An arginine on a strand of the target, small ribosomal subunit protein bS16 from unclassified Deltaproteobacteria, stands out at this site because both chains of the starting antibody Fv converge on it. All complexes described here are models, and the binding outcomes drawn from them are predictions rather than measurements.

Target sequence: MATCIRLARCGMRNQPHFRVVVADSRRPVSGKFIEVIGSYNPRSADKKLSINKERFDHWKKNGACLSRTISELITNS

Starting Fv: VH: QVQLQESGPGLVKPSETLSLTCAVSGYSVDGGRQWGWIRQPPGKGLEWIGSINAYGVPYYNPSLKSRVTISVDTSKNQFSLKLSSVTAADTAVYYCAGMEMLEPGNANWGQGTLVTVSS VL: QSVLTQPPSVSAAPGQKVTISCSGSSSNIGWQGLSWYQQLPGTAPKLLIYDNSMRPSGIPDRFSGSKSGTSATLGITGLQTGDEADYYCGTDWYSNNAVFGGGTKLEIK

Modelled complex:
Amino acid sequence: MATCIRLARCGMRNQPHFRVVVADSRRPVSGKFIEVIGSYNPRSADKKLSINKERFDHWKKNGACLSRTISELITNS
Amino acid sequence: QVQLQESGPGLVKPSETLSLTCAVSGYSVDGGRQWGWIRQPPGKGLEWIGSINAYGVPYYNPSLKSRVTISVDTSKNQFSLKLSSVTAADTAVYYCAGMEMLEPGNANWGQGTLVTVSS
Amino acid sequence: QSVLTQPPSVSAAPGQKVTISCSGSSSNIGWQGLSWYQQLPGTAPKLLIYDNSMRPSGIPDRFSGSKSGTSATLGITGLQTGDEADYYCGTDWYSNNAVFGGGTKLEIK
């Protein structure tokens, strides 16, 4: 299974935030996810991105690709 | 309406395998939810046993991991728990539950079933 | 031993307000959402709060939740005798290691 680490939208309509998820990279978003490994709140005054480092490293080591958005968030933090 | 119902033996002998099934109605067991098992010893708190995601990947409580198997049967629209090598410490009410990863407010729990481990 | 710490009990009179705390760490509630459950005697747990502060449909707004860092709080106002129950905090259990608090017994005096 080809896997990807990406954002998935959740939260209130006026105040969206995201979960950092591991999903199948070959299929359109269907509401099925392998794992939730973090959160991203672009409106947080504090820490916007929180990722479980152990799980992120595990999935990267096992060949997960990063979405462009995730790559940019990690590089700019 | 999503409904969950536990079934299985209420009495299990020490060293044997505890086996429970959760029947899901009103929702397909492969429809995108995670399915899990939680237990509660009499008079004590809740303990997460494990869950299985929409891709059939299980996650287990590290303290139980060597003894736990969770699986899904899509043909019967059920998921199950096996806990091997039980002792009196495994006596508890066992709950099955389902939750959406992005919409946890839609979680459903079964009513629970008491399993007693005794000779 | 529960991973999340809650007081074993709290008490208050009808009509009053109470808060119940839940303490964890950066490895659990620091990165994932926190839920609160009510368990009436002899029943399954019922979800009161998810994602730190969100109420499911049917939960009255006298129940509220908040989280700051690795600590979370359930607030209950306008206490009623029917609120006498055990209350548990817990993380998302479809992450790779879900945890619950030890529970707090609410007594209405």

Numbering runs sequentially along each chain. At the start, target Arg19 forms salt bridges with light-chain Asp51 and Asp92, and hydrogen bonds with light-chain Tyr94 and the backbone of heavy-chain Met101. Heavy-chain CDR-H2 lies along target Lys32 to Glu35, while light-chain Trp31 covers target Ile37, Gly38 and Asn52. Each design is built on and compared with the best so far, called the reference, which is initially the starting Fv.

The first design, with light-chain G30D and M54F, is predicted to bind the target about as well as the reference. Asp30 in CDR-L1 gains a salt bridge to target Lys47, and Phe54 in CDR-L2 extends the methionine's contact with target Met12 to Gln15 and His17. These additions bring no clear benefit and are not retained.

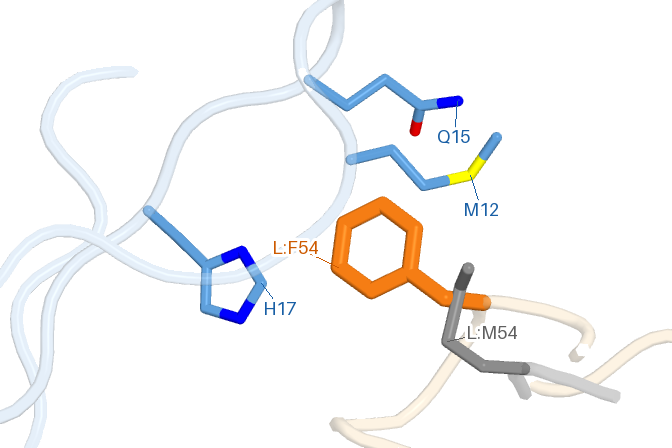
Light-chain M54F beside target Met12, Gln15 and His17, with the old side chain in gray, the new one in orange and target residues in blue. Throughout, dashed lines are the polar contacts of just the one model drawn; the text follows the consensus of the predictions, so the two can differ.

Following heavy-chain A54N and Y55W, the modelled complex is far less stable. In the reference, these CDR-H2 residues both rest on target Lys32, and Tyr55 also contacts target Met1, Phe33 and Ile34. The variant has no reliable pose. The larger side chains may not fit, but their effects cannot be separated.

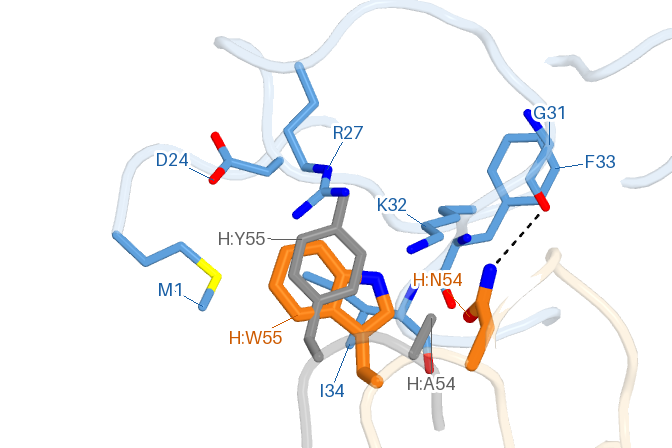
Heavy-chain Y55W and A54N with target Met1, Lys32, Phe33 and Ile34.

Grafting heavy-chain N53E and Y59F onto the reference greatly loosens its predicted grip. Asn53 and Tyr59 both hydrogen-bond to the backbone of target Ile34, and Tyr59 also bonds to target Glu35. The variant cannot be placed with confidence. Phenylalanine lacks the hydroxyl, and glutamate cannot donate a hydrogen bond as asparagine does, so either could disrupt recognition of this strand.

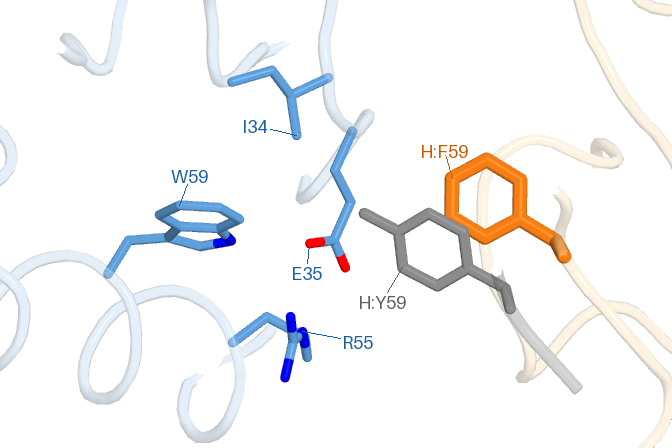
Heavy-chain Y59F with target Ile34, Glu35, Arg55 and Trp59.

The variant with heavy-chain M101V and light-chain L34V is a better predicted binder than the reference. In CDR-H3, Val101 keeps the backbone hydrogen bond to target Arg19 and the contact with target Phe33, but no longer reaches target Val36. Light-chain position 34 has no persistent target contact before or after. The contacts do not explain the gain, though the smaller side chains might help the loops settle. This design becomes the reference.

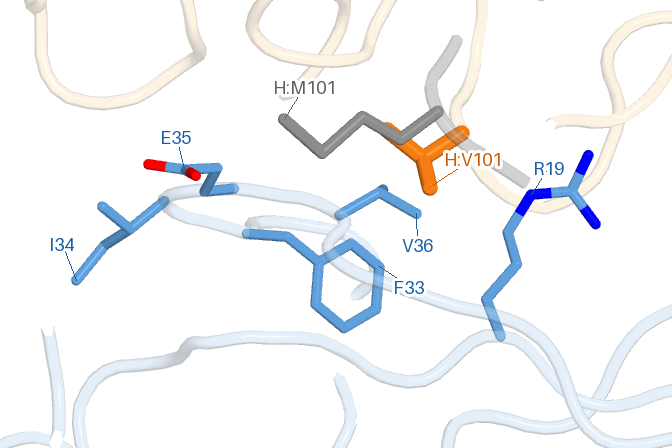
Heavy-chain M101V with target Arg19, Phe33 and Val36.

With heavy-chain Y55E and light-chain S95R, the complex is predicted to be much less stable. No dependable pose emerges. Glutamate replaces the ring lying across target Met1 and Lys32 to Ile34 with a charge, while arginine replaces a CDR-L3 serine that only grazes target Val36. Loss of aromatic packing is a plausible cause, although the arginine may contribute.

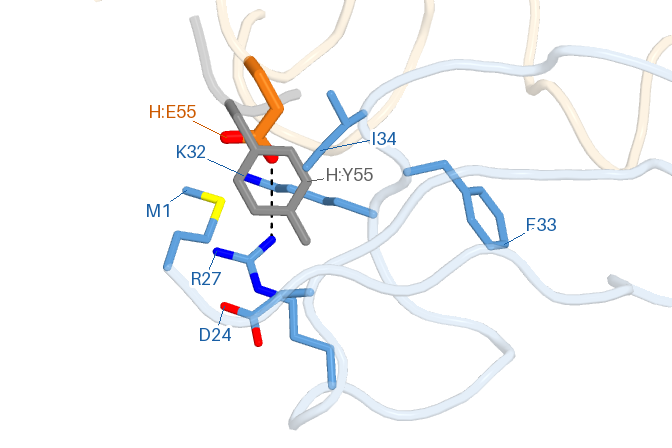
Heavy-chain Y55E with target Met1, Lys32, Phe33 and Ile34.

Adding heavy-chain V57I and light-chain Y94T improves the computed grip on the target. Ile57 just reaches target Ile34, which the valine did not steadily contact, and heavy-chain Asn53 now rests against that residue too. Thr94 keeps a hydrogen bond to target Arg19 and trades the tyrosine's packing for a backbone-to-backbone hydrogen bond with target Val36. Either adjustment could help, and both enter the new reference.

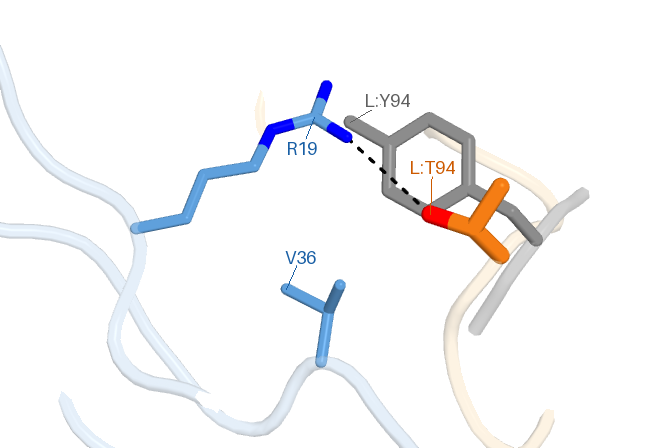
Light-chain Y94T with target Arg19 and Val36.

Heavy-chain I57W and P104S together give a far worse predicted binder. Trp57 gains packing on target Ile34 and Trp59, but Ser104 loses the proline's contact with target Cys10. Elsewhere in CDR-H3, Val101 releases target Arg19 and Phe33, and Leu102 leaves target Ala8. This pattern suggests a displaced loop, for which the new tryptophan contacts do not compensate.

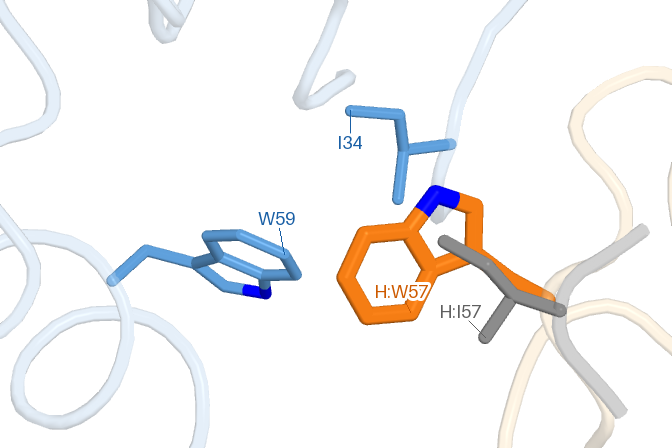
Heavy-chain I57W with target Ile34 and Trp59.

Following heavy-chain L102R and light-chain G30Y, the modelled complex is about equally stable. Arg102 preserves the leucine's contacts with target Phe33 and the Gly11 backbone, exchanging packing on target Ala8 for a hydrogen bond to the target Arg9 backbone. Its long aliphatic stem may stand in for leucine. Tyr30 contacts target Lys47 in place of the glycine's backbone bond to target Ser50. The reference is unchanged.

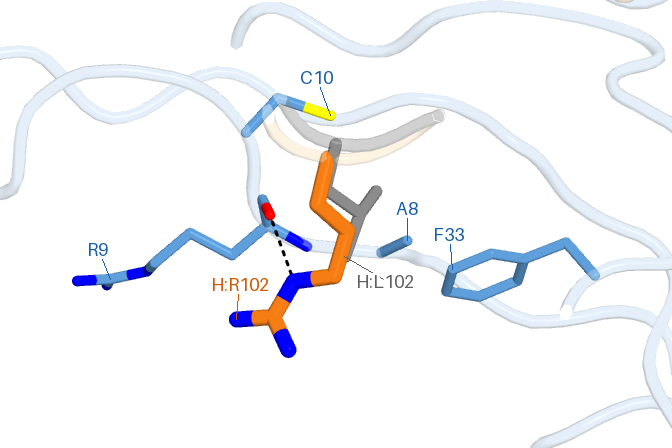
Heavy-chain L102R with target Ala8, Arg9, Cys10 and Phe33.

Grafting on heavy-chain P104M and light-chain N96Y leaves the predicted grip essentially unchanged. Met104 lies against target Arg19 instead of Cys10, and Tyr96 meets target Glu35 and Arg55 just as the asparagine does. Light-chain Thr94 loses its hydrogen bonds. Proline at heavy-chain position 104 thus appears dispensable in this combination, but neither replacement is kept.

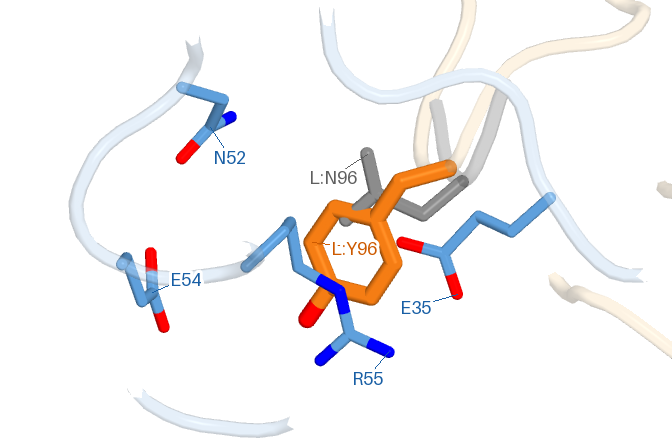
Light-chain N96Y with target Glu35, Asn52, Glu54 and Arg55.

The design combining heavy-chain Y55F and I57W is expected to bind about as well as the reference. Phe55 retains the packing on target Met1 and Lys32 to Ile34, losing only Asp24, which suggests that the ring matters more than its hydroxyl. Trp57 makes no lasting contact here. Its tolerance in this design points to P104S, or to that particular pairing, as the source of the earlier loss. The reference stays.

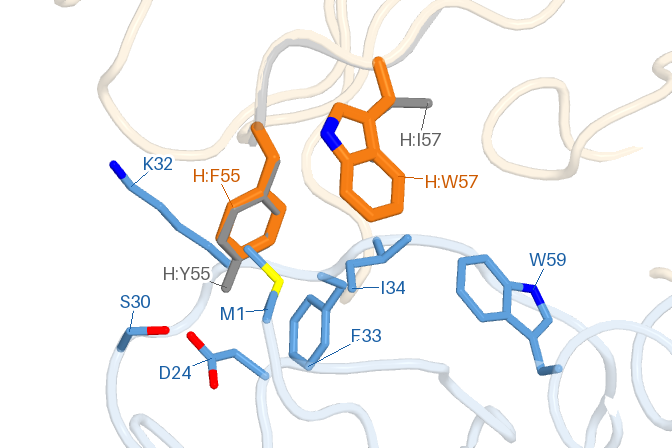
Heavy-chain Y55F and I57W with target Met1, Asp24, Lys32, Phe33, Ile34 and Trp59.

After the light-chain reversion T94Y, computed stability is about the same. Tyrosine again packs on target Arg19 and Val36 and hydrogen-bonds to the arginine, while the backbone bond to Val36 disappears. The two residues seem interchangeable here, implying that heavy-chain V57I supplied more of their earlier joint gain. Thr94 is retained.

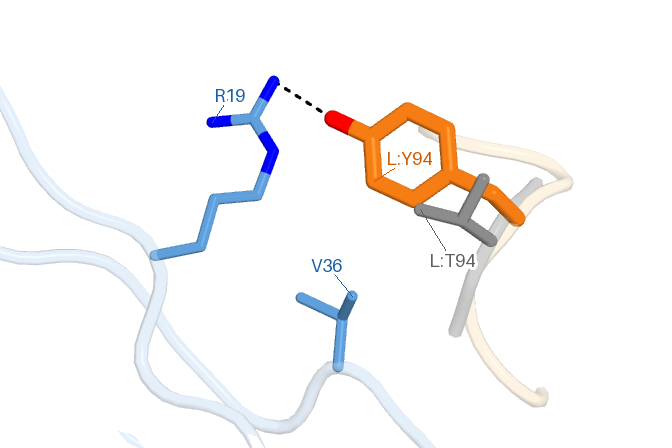
Light-chain T94Y with target Arg19 and Val36.

Introducing light-chain G33F tightens the predicted grip. Where glycine made no stable contact, the CDR-L1 phenylalanine packs on target His17, Arg19 and Ser39. Light-chain Trp31 gains a backbone hydrogen bond to target Ser39, although light-chain Thr94 loses its bonds. The ring probably fills vacant space, and its flat face suits the histidine and arginine side chains. As the only replacement, it accounts for the gain and is carried into the new reference.

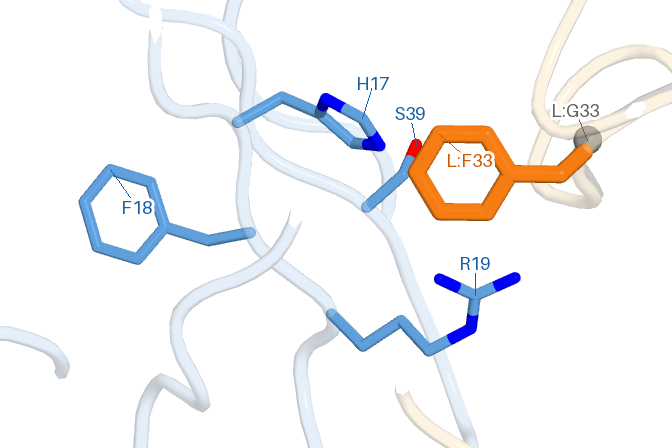
Light-chain G33F with target His17, Phe18, Arg19 and Ser39.

The light-chain W31D variant is a worse predicted binder than the reference. Tryptophan spans target Ile37, Gly38, Ser50 and Asn52, whereas aspartate offers only a hydrogen bond to Ser50. The backbone bonds from light-chain positions 31 and 30 to target Ser39 and Ser50 also vanish. A small charged group apparently cannot replace the broad indole surface.

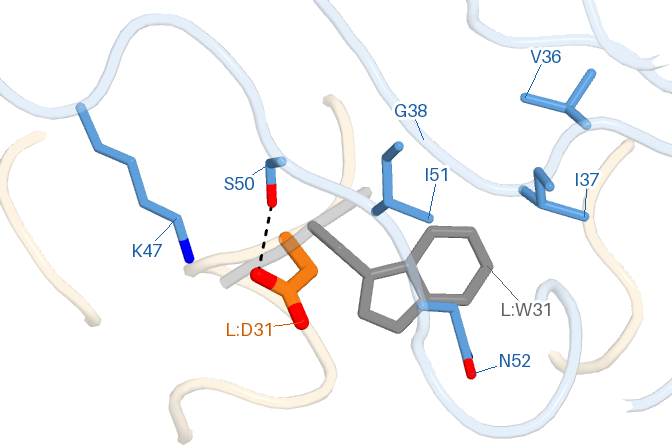
Light-chain W31D with target Ile37, Gly38, Ser50 and Asn52.

Following heavy-chain D30N and light-chain D51K, the modelled complex is far less stable. Heavy-chain position 30 in CDR-H1 merely brushes target Lys32 in both forms. Light-chain Asp51, however, pairs with target Arg19 and hydrogen-bonds to target His17, and lysine loses both, bonding instead to the backbone of target Cys10. Reversing the charge beside the arginine is the likelier cause.

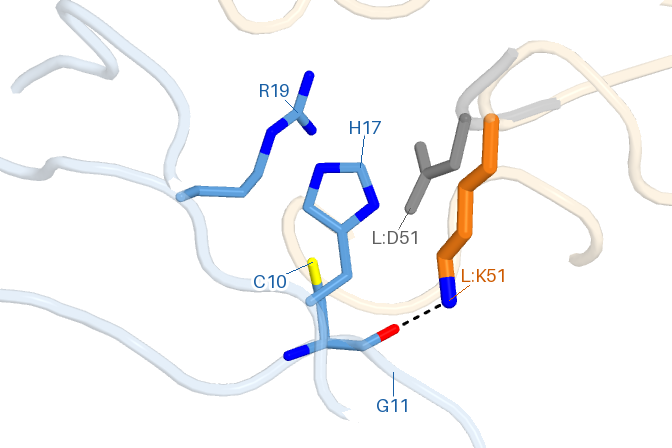
Light-chain D51K with target Cys10, Gly11, His17 and Arg19.

Light-chain D51N on its own loosens the predicted grip. Asparagine still hydrogen-bonds to target Arg19, but the salt bridge and the contacts with target His17 are gone. Because the two side chains are similar in size, this comparison supports a need for the negative charge itself.

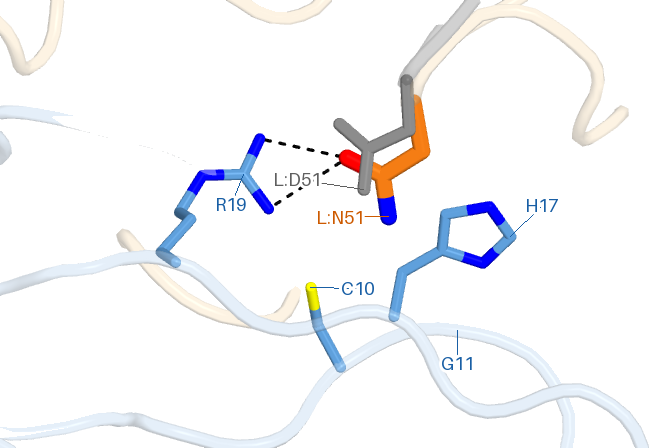
Light-chain D51N with target Cys10, Gly11, His17 and Arg19.

With light-chain T94L and S95R, the Fv is expected to bind less well than the reference. Leu94 loses the threonine's faint contact with target Val36. Arg95 packs on that valine but brings a positive charge close to target Arg19. Repulsion would fit the decline in both designs containing S95R, although neither tests it alone.

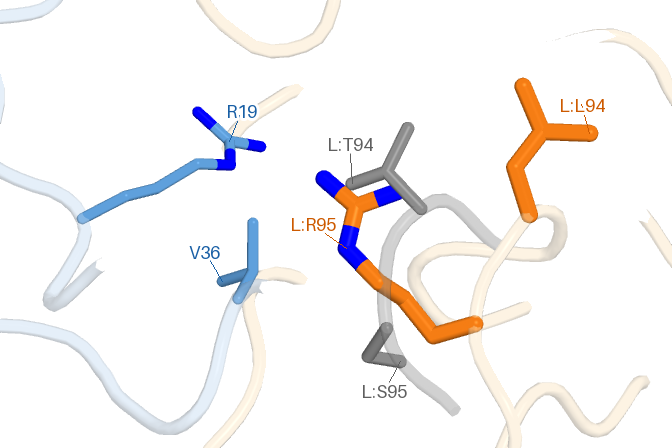
Light-chain S95R and T94L with target Arg19 and Val36.

After heavy-chain G32K, the complex has about the same predicted stability. The CDR-H1 glycine only skims target Lys32, and the new lysine rests on target Gly31 instead. This position seems peripheral enough to accept a long charged side chain without benefiting from it, and the replacement is dropped.

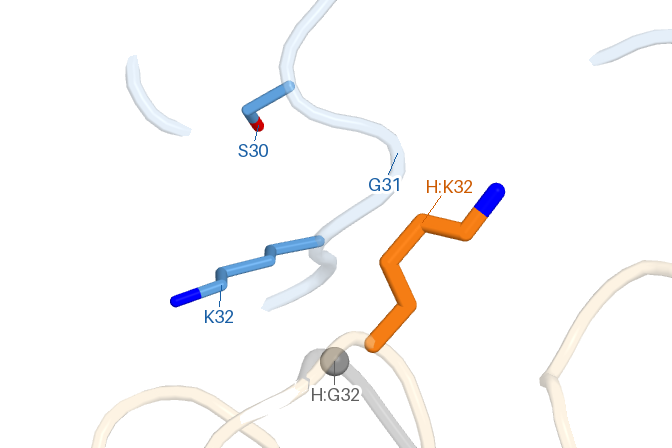
Heavy-chain G32K with target Ser30, Gly31 and Lys32.

Grafting heavy-chain Y59P and L102G onto the reference weakens its computed grip. Pro59 gives up the tyrosine's hydrogen bonds to target Ile34 and Glu35, and Gly102 lacks the side chain that packed on target Ala8, Cys10 and Phe33. Light-chain Asn96 also loses contact with target Arg55. Either replacement could explain the decline.

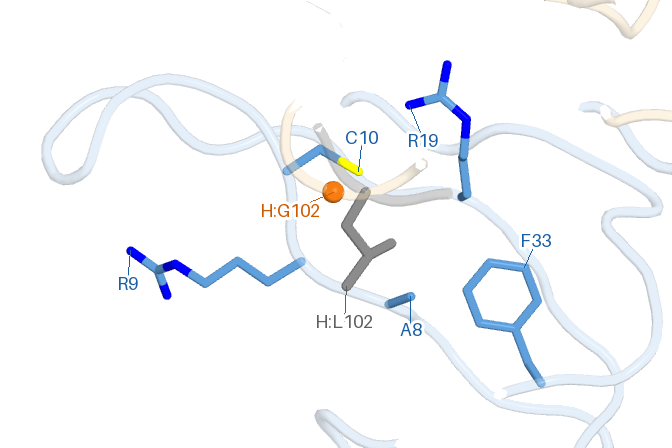
Heavy-chain L102G with target Ala8, Arg9, Cys10, Arg19 and Phe33.

The best design overall is the reference established by light-chain G33F, which also carries heavy-chain V57I and M101V and light-chain L34V and Y94T. It is predicted to bind far better than the starting Fv, with a confidently modelled interface.

Final Fv: VH: QVQLQESGPGLVKPSETLSLTCAVSGYSVDGGRQWGWIRQPPGKGLEWIGSINAYGIPYYNPSLKSRVTISVDTSKNQFSLKLSSVTAADTAVYYCAGMEVLEPGNANWGQGTLVTVSS VL: QSVLTQPPSVSAAPGQKVTISCSGSSSNIGWQFVSWYQQLPGTAPKLLIYDNSMRPSGIPDRFSGSKSGTSATLGITGLQTGDEADYYCGTDWTSNNAVFGGGTKLEIK

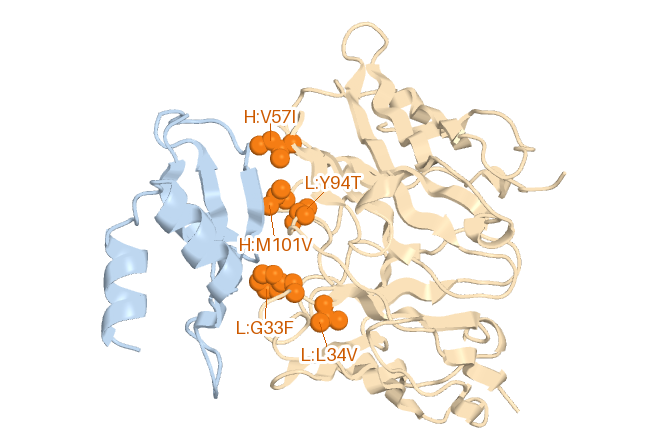
The final complex, with the target in pale blue, the binder in pale orange and side chains that differ from the start as orange spheres.

The predictions favor surrounding target Arg19 with acidic and aromatic groups. On the light chain, this means keeping Asp51, alongside the untested Asp92, and placing phenylalanine at position 33 against target His17 and Arg19. Light-chain position 31 favors a broad ring such as tryptophan over target Ile37 and Gly38. On the heavy chain, the models favor tyrosine or phenylalanine at 55, hydrogen-bond donors at 53 and 59 facing the target Ile34 backbone, and a side chain at 102, leucine or arginine, that reaches target Phe33. These heavy-chain preferences rest on paired replacements and are less certain, as are the benefits of heavy-chain Ile57 and Val101 and light-chain Val34.

The predictions argue against removing the charge at light-chain 51, putting an acid at light-chain 31 and, more tentatively, placing arginine at light-chain 95, serine at heavy-chain 104, or glutamate or tryptophan at heavy-chain 55. New contacts at the margins, such as those with target Lys47 or Gly31, bring no clear predicted gain.